# Substitutions in a nanobody against a Bacillaceae DUF3194 domain-containing protein

The target was a DUF3194 domain-containing protein from Bacillaceae: MVDEQLIRYAAPELYQRMMETFSAFHIHPYEVQATLLKKESGYDVTIRFSSNFSQVVTAHFSYEQASHPDEEVNRFFENAANQCRSVLMAEYYKMIKP

The starting nanobody, numbered sequentially rather than by an antibody scheme, was: EVQLVESGGGLVQPGGSLRLSCAASGFVSGIKIVGWFRQAPGQEREFVALIFVSDGITDYEDSAKGRFTISRDNAKNTVYLQMNSLKPEDTGVYFCAALAYNPRLGKFKIYWGQGTQVTVSS

A model of the two together, with the target as the first chain:
């Protein structure tokens, strides 16, 4: 969308929670693109990853959750990190197949 | 870019053991997965084992389970394949392959070593 913003700048507490989680999974910042769209009731958050950023996960968080990340935010980032790992395994098997 | 060098192959009797090493150099911080593969003469290259660099999660080909162990030494950027109870059918060239991020291309690529020969003969 035209109004997409990087979560690093638009929601720094949310970004910090993402980076804490992704660091534990050894996901480097250059491997992901994390943006948000501002809506009437909060943010639509998008995380893109894998080659060409072709894999996408999304969530909606209230403005309060973006400022004070809660358990729902933690679970979202943990699930995204696990999905990133699963996609990498699938890509590996595809690339090594004769 | 990433370079991989295998070592540790050799001639061993059935029931013996070997430890293969896969030493990585270059852009090693981008490596996510390292695996071992083998190719017997006249056969297709087949998967043996893999390990995720970050958390050590592994996967094994059925015939390797219980006999082979893949592991990593993060300080040395080296992945090992400990092969025990070797059988003549384990004979072949063993290759390591890494899935690594290539920052110049902006995507993940597979990098292969040149291989190390393992011969199990009675």
């Amino acid at each position: 969308m035209v109004d997409e913003q990087l979560i690093r700048y638009a929601a720094p507490e949310l970004y910090q929670r993402m980076m804490e989680t992704f660091s534990a999974f050894h996901i480097h910042p250059y491997e992901v693109q994390a943006t948000l769209l501002k809506k009437e009731s909060g943010y639509d958050v998008t995380i893109r990853f894998s080659s060409n950023f072709s894999q996408v996960v999304t969530a909606h968080f209230s403005y309060e959750q973006a400022s004070h990340p809660d358990e729902e935010v933690n679970r979202f980032f943990e699930n995204a990190a696990n999905q990133c790992r699963s996609v990498l395994m699938a890509e590996y098997y595809k690339m090594i197949k004769p | 870019e990433v370079q991989l060098v295998e070592s540790g192959g050799g001639l061993v009797q059935p029931g013996g053991s070997l430890r293969l090493s896969c030493a990585a150099s270059g852009f090693v911080s981008g490596i996510k997965i390292v695996g071992w593969f083998r190719q017997a003469p006249g056969q297709e290259r087949e998967f043996v084992a893999l390990i995720f660099v970050s958390d050590g999660i592994t996967d094994y080909e059925d015939s390797a389970k219980g006999r082979f162990t893949i592991s990593r030494d993060n300080a040395k950027n080296t992945v090992y394949l400990q092969m025990n109870s070797l059988k003549p059918e384990d004979t072949g060239v063993y290759f390591c392959a890494a899935l690594a991020y290539n920052p110049r291309l902006g995507k993940f690529k597979i990098y292969w070593g040149q291989g190390t020969q393992v011969t199990v003969s009675s």

All structures and outcomes here were computed predictions, not laboratory measurements.

## L50→R/F52→Y/L99→R

In the binder's CDR2, L50 lay against target Y92 and Y93, and F52 against target R85 and M89. In CDR3, L99 touched target L88, Y92 and M95. Following these substitutions, the binder was predicted to bind far more weakly, so the starting design remained the parent sequence. No reliable pose emerged, plausibly because charged arginines were costly to bury against a largely hydrophobic helix face.

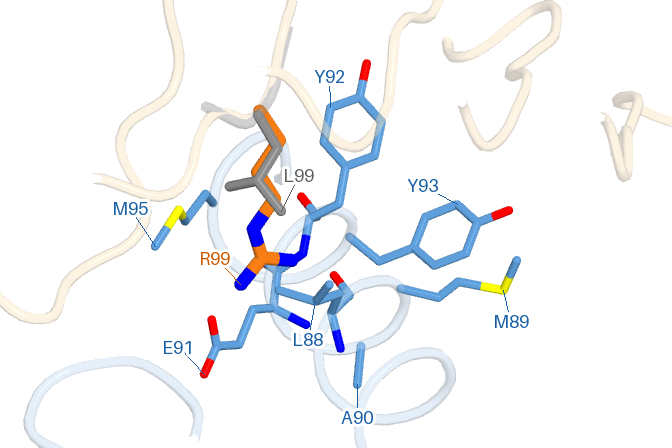
L99→R laid onto the earlier pose near target L88, Y92 and M95, with the old side chain gray, the new one orange and target residues blue. The close-ups each come from a single predicted structure, whose polar contacts are dashed; only those that persist from model to model count as bonds in the text.

## S54→G/Y101→W

S54 in CDR2 rested on target H26, and Y101 in CDR3 on target Y30. For this pair, the model expected binding to rise, and the candidate became the parent sequence. The G54 backbone hydrogen-bonded to target H26, while W101 spanned target Y30, E31 and F53. The larger indole probably covered this partly aromatic patch better, although neither substitution was tried alone.

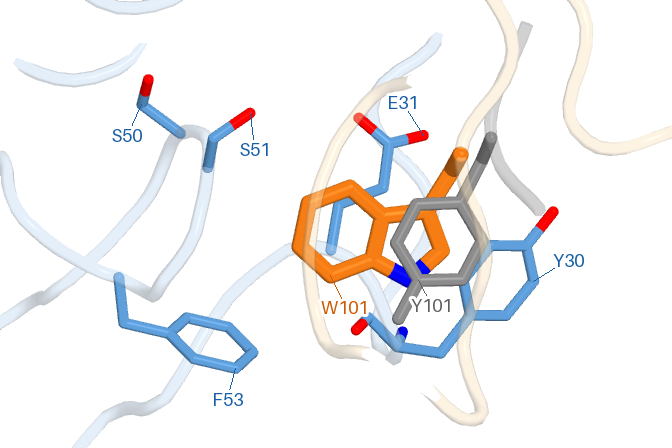
Y101→W beside target Y30, E31 and F53.

## I33→F/V34→W/G54→N

In CDR1, I33 contacted target L88 and Y92, and V34 grazed that tyrosine; G54 bonded to target H26. With these substitutions, predicted affinity decreased sharply, and none was kept. The binder could not be placed with confidence. Adjacent bulky rings may have crowded the interface or the nanobody's own core.

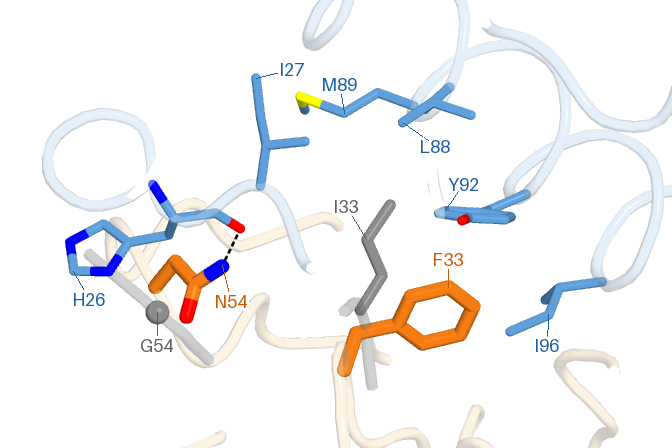
I33→F and G54→N with target H26, L88 and Y92.

## G35→S/L99→K/G106→S

The backbones of G35 in CDR1 and G106 in CDR3 hydrogen-bonded to target Y92 and N52, respectively, while L99 lay on target L88 and Y92. Relative to the parent sequence, this candidate was predicted to bind far worse and was discarded. Its pose was uncertain. Lysine may have brought charge into a nonpolar contact, and either glycine site may have lacked room for serine.

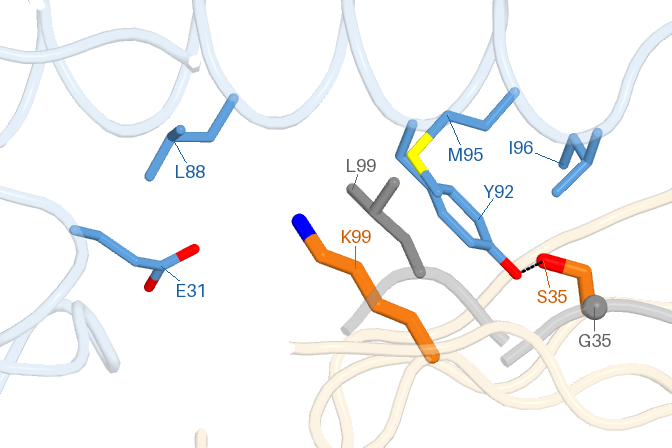
L99→K and G35→S near target L88, Y92 and M95.

## G35→I/L99→S/K107→F

G35 and L99 both engaged target Y92, and K107 in CDR3 leaned on target S51. Following their replacement, modelled binding was much weaker, and the parent sequence stood. No dependable pose was available, but serine probably supplied too little nonpolar surface, while branched isoleucine may have obstructed the target tyrosine.

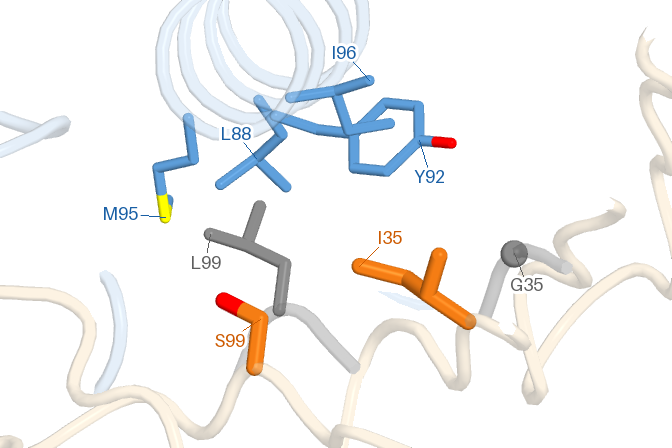
L99→S and G35→I around target L88 and Y92.

## F52→R/D55→T/D59→L

Within CDR2, F52 covered target R85 and M89, D55 formed a salt bridge with that arginine, and D59 hydrogen-bonded to target Y93. For this candidate, the model expected binding to fall steeply, and it was dropped. No convincing arrangement was found. Removing a negative charge and adding a positive one near target R85 could have turned attraction into repulsion.

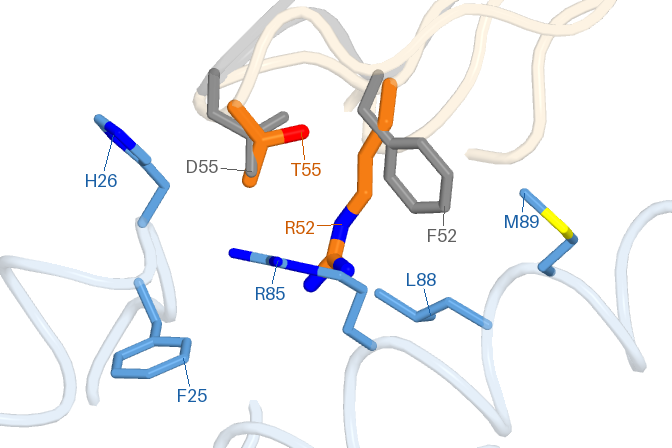
F52→R and D55→T laid onto the earlier pose near target R85 and M89.

## V34→I/K107→E/F108→N

V34 grazed target Y92, and K107 touched target S51. F108 in CDR3 contacted target S50 and L88, with its backbone bonded to target S51. With these changes, predicted affinity decreased, so the parent sequence stayed. I34 and E107 preserved the earlier contacts. N108 kept the backbone bond but exchanged ring packing for a hydrogen bond to target E91, perhaps a poor trade.

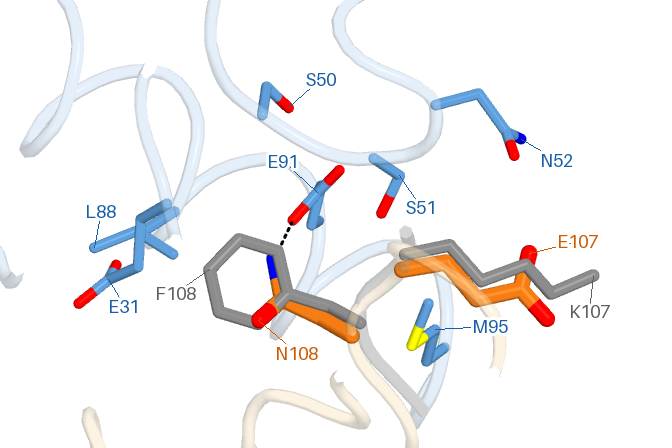
F108→N and K107→E with target S51, L88 and E91.

## K107→R/F108→V/I110→G

Along CDR3, K107 and F108 lay by target S51, the phenylalanine also reaching target S50 and L88, while I110 rested on target Y92 and M95. Relative to the parent sequence, this candidate was predicted to bind better, and it took over that role.

R107 and V108 still held target S51, and G110 only brushed target M95. Binder F47 and A97 gained contact with target Y92, and binder L99 with target M95, although G54 lost its hydrogen bond. Less bulk may have let the target helix settle against neighboring binder residues, but no single substitution could be credited.

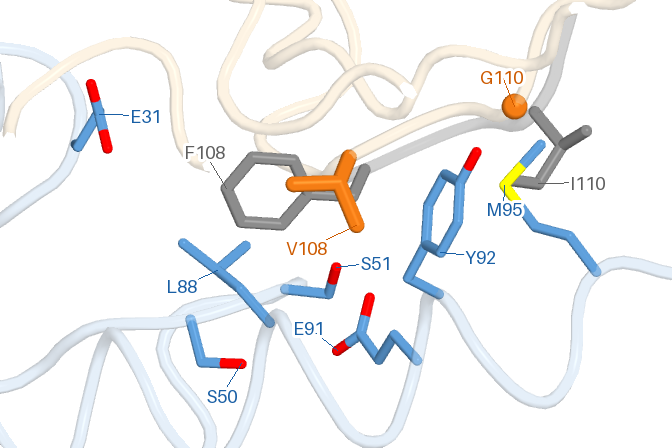
F108→V and I110→G near target S51, Y92 and M95.

## K32→T/Y111→R

K32 in CDR1 formed a salt bridge with target E31, hydrogen-bonded to the target H26 backbone and lay against target L88. Y111 in CDR3 skimmed target M95. Following these substitutions, the binder was predicted to bind far more weakly, and neither was kept.

T32 scarcely reached the target, and R111 remained marginal. Binder W101 lost some packing and G106 its backbone bond. Threonine was probably too short, as well as uncharged, to replace lysine, though R111 may have contributed.

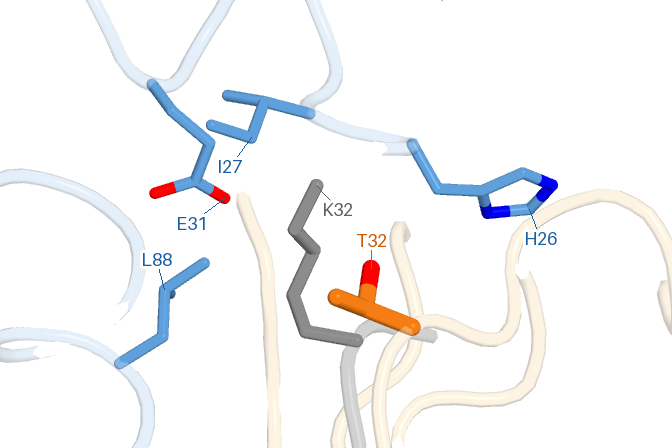
K32→T among target H26, E31 and L88.

## K32→H/R107→K

K32 linked target H26, E31 and L88, while R107 touched target S51. For this pair, the model expected binding roughly to hold, and the parent sequence was retained. H32 hydrogen-bonded to target E31 and still met target L88; K107 made no persistent contact. This suggested that position 32 could do without a salt bridge if its side chain still engaged both residues.

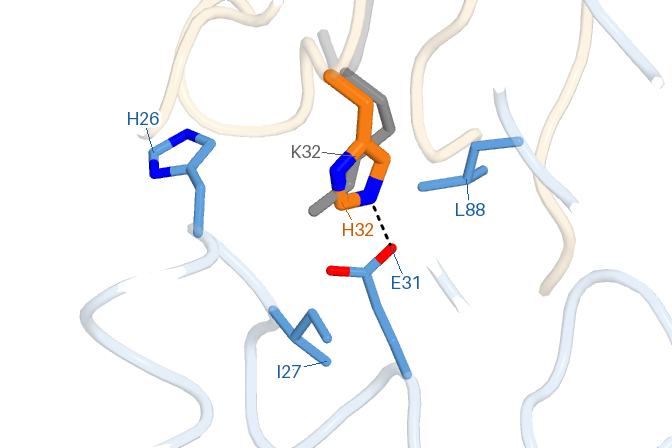
K32→H beside target H26, E31 and L88.

## G30→N/G54→A/V108→F

G30 in CDR1 and G54 only grazed target Y30 and H26, respectively, and the V108 backbone bonded to target S51. With these substitutions, predicted affinity stayed about level, and they were not adopted. N30 hydrogen-bonded to target Y30, A54 met target H26, and F108 reached target E31 and L88. Packing lost by binder K32, W101 and P103 may have offset these gains.

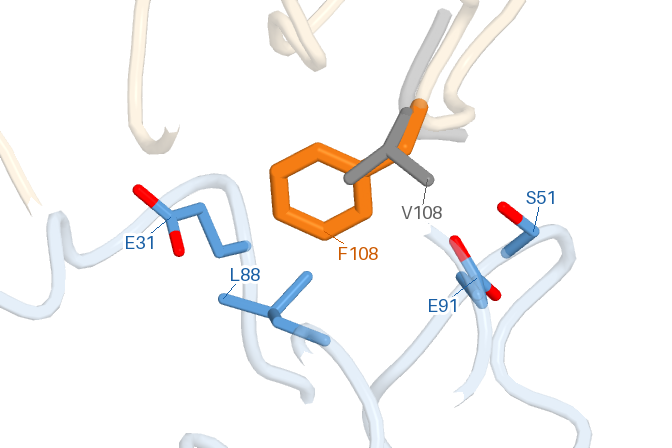
V108→F with target E31, S51 and L88.

## S29→L/G35→R/G106→T

S29 in CDR1 lightly touched target H26, H28 and Y30, while the G35 and G106 backbones bonded to target Y92 and N52. Relative to the parent sequence, this candidate was expected to bind far worse and was set aside.

The pose shifted: L29 engaged target Y30, R35 target I96, and T106 target N52 and F53. Meanwhile, binder K32 and I33 lost target L88, and framework F37 lost target Y92. The long arginine may have displaced the helix, at a cost the new contacts could not repay.

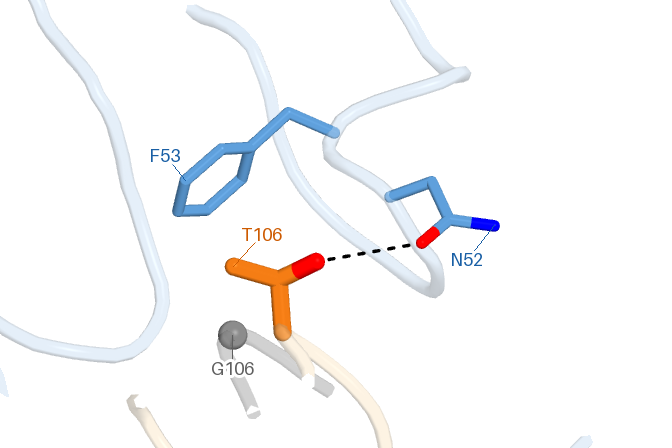
G106→T beside target N52 and F53.

## I31→N/D59→Y/G110→F

I31 in CDR1 skimmed target H26, D59 hydrogen-bonded to target Y93, and G110 brushed target M95. Following these changes, computed binding was much weaker, leaving the parent sequence in place.

N31 had no lasting contact, and Y59 traded the hydrogen bond for packing against target M89. F110 reached target Y92 and M95, while binder F47 and A97 lost that tyrosine. This fitted the idea that bulk at position 110 held the helix away, although the other substitutions could also have mattered.

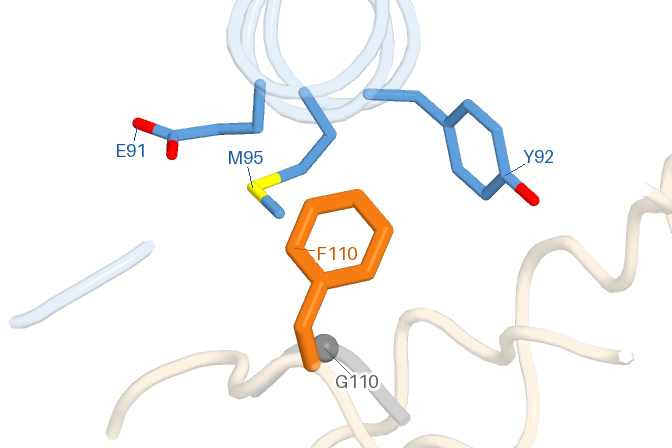
G110→F near target E91, Y92 and M95.

## F52→M/A98→W

F52 lay over target R85 and M89, and A98 in CDR3 scarcely met target Y92 and M95. For this pair, the model expected binding to fall greatly, and it was rejected. The pose was unresolved. Tryptophan may have been too large for the base of CDR3, and flexible methionine may have replaced a flat ring poorly.

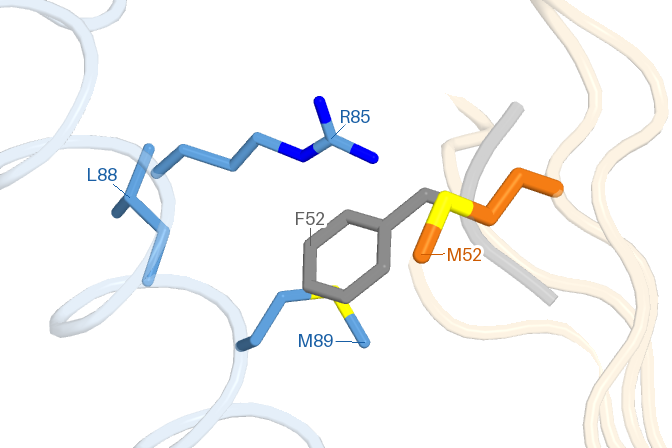
F52→M with target R85, L88 and M89.

## W101→A/V108→N/Y111→V

W101 covered target Y30, E31, S50 and F53, V108 bonded to target S51, and Y111 grazed target M95. With these CDR3 substitutions, predicted affinity decreased sharply, and none was carried forward. A101 lost steady contact, N108 bonded to target E91 instead, and V111 stayed peripheral. Binder G106 also lost its bond to target N52, suggesting that the indole had helped position the loop.

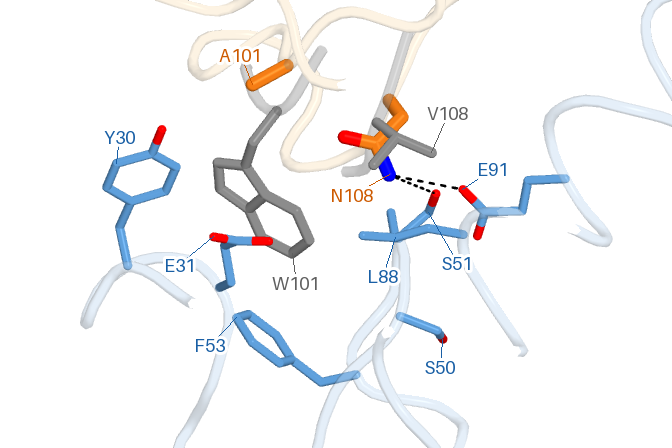
W101→A and V108→N with target Y30, S51, F53 and E91.

## W101→R/R107→L

W101 occupied the patch around target Y30 and F53, and R107 rested on target S51. Relative to the parent sequence, this candidate was predicted to bind worse and was not kept. R101 retained target Y30 and E31 but not S50 or F53, L107 made only glancing contact, and G106 again lost its bond. Arginine's long, flat-ended side chain apparently replaced only part of the indole's surface.

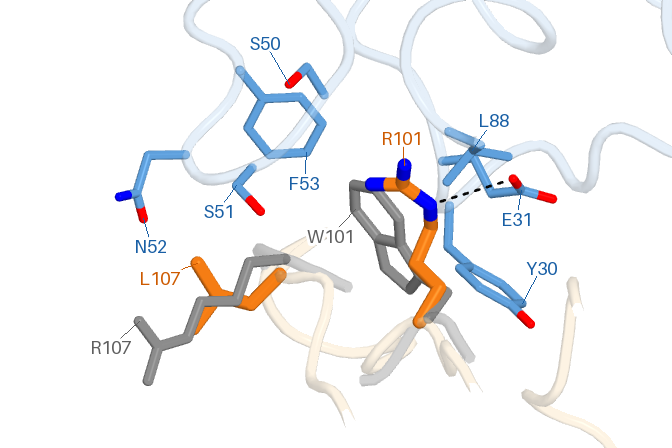
W101→R and R107→L near target Y30, E31, S51 and F53.

## I33→Y/F52→Q/D59→V

I33 contacted target L88 and Y92, F52 covered target R85 and M89, and D59 bonded to target Y93. Following these substitutions, the binder was expected to bind far more weakly, and the parent sequence stood. Y33 added contact with target M89, but Q52 kept only target R85, and V59 could not form the hydrogen bond. Losing that bond and placing polar groups against the hydrophobic helix face probably outweighed the added packing.

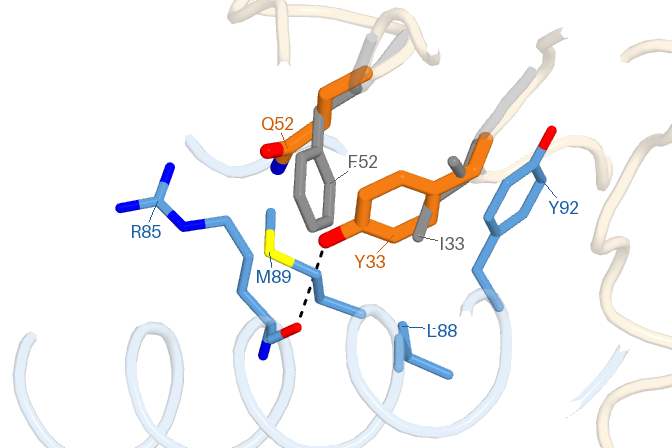
I33→Y and F52→Q along target R85, L88, M89 and Y92.

## V28→T/G30→N/K109→E

Neither V28 in CDR1 nor K109 in CDR3 touched the target consistently, and G30 only grazed target Y30. For this candidate, the model expected binding to rise, and all three substitutions were kept.

N30 hydrogen-bonded to target Y30, and the binder S29 backbone to target H26, although L99 lost target L88. T28 and E109 still lacked steady contacts. The new bonds may have secured CDR1, but N30 had also appeared in a candidate with no net gain, so the contacts did not fully explain the result.

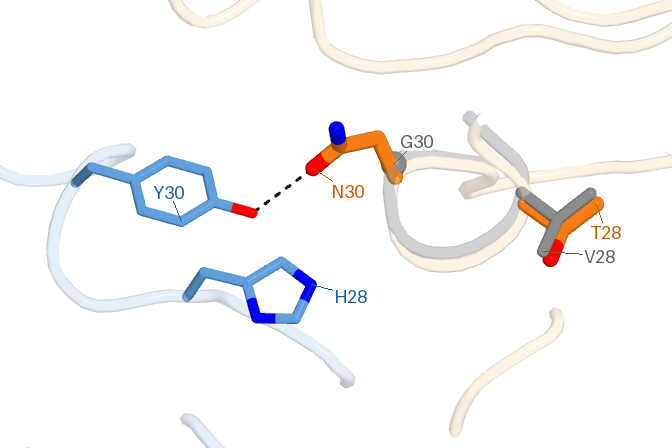
G30→N and V28→T beside target H28 and Y30.

## V28→T/G30→N/S54→G/Y101→W/K107→R/F108→V/K109→E/I110→G

The best design overall, predicted to bind far better than the start and with a confidently modelled interface, was: EVQLVESGGGLVQPGGSLRLSCAASGFTSNIKIVGWFRQAPGQEREFVALIFVGDGITDYEDSAKGRFTISRDNAKNTVYLQMNSLKPEDTGVYFCAALAWNPRLGRVEGYWGQGTQVTVSS

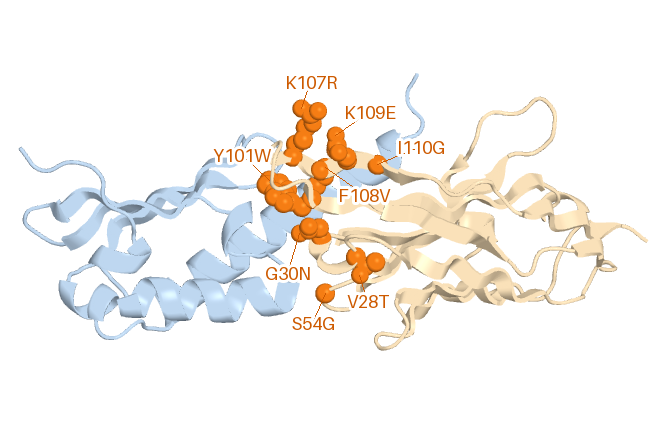
The whole final complex, with the target pale blue, the binder pale orange and side chains that differ from the start as orange spheres.

## What the predictions favored

The predictions favored a hydrophobic surface against target L88, M89, Y92, Y93 and M95, supplied by binder I33, L50, F52 and L99 with framework F37, F47 and W112. Small residues nearby, G35, A98 and G110, appeared to leave room for the helix. At binder position 101, tryptophan gave the broadest coverage around target Y30 and F53.

Polar contacts bordered this core. Binder position 32 appeared to need a side chain reaching target E31, either lysine or histidine. Acidic D55 and D59 paired with target R85 and Y93, and N30 with target Y30. The backbones of binder G106 and V108 held target N52 and S51, with valine or phenylalanine acceptable at 108.

The predictions disfavored candidates that put charged or polar residues at binder positions 50, 52 or 99, enlarged 33, 35 or 98, placed asparagine at 108 or phenylalanine at 110, or gave up D59, W101 or the contact from position 32 to target E31. Because every candidate combined substitutions, each of these preferences remained an inference.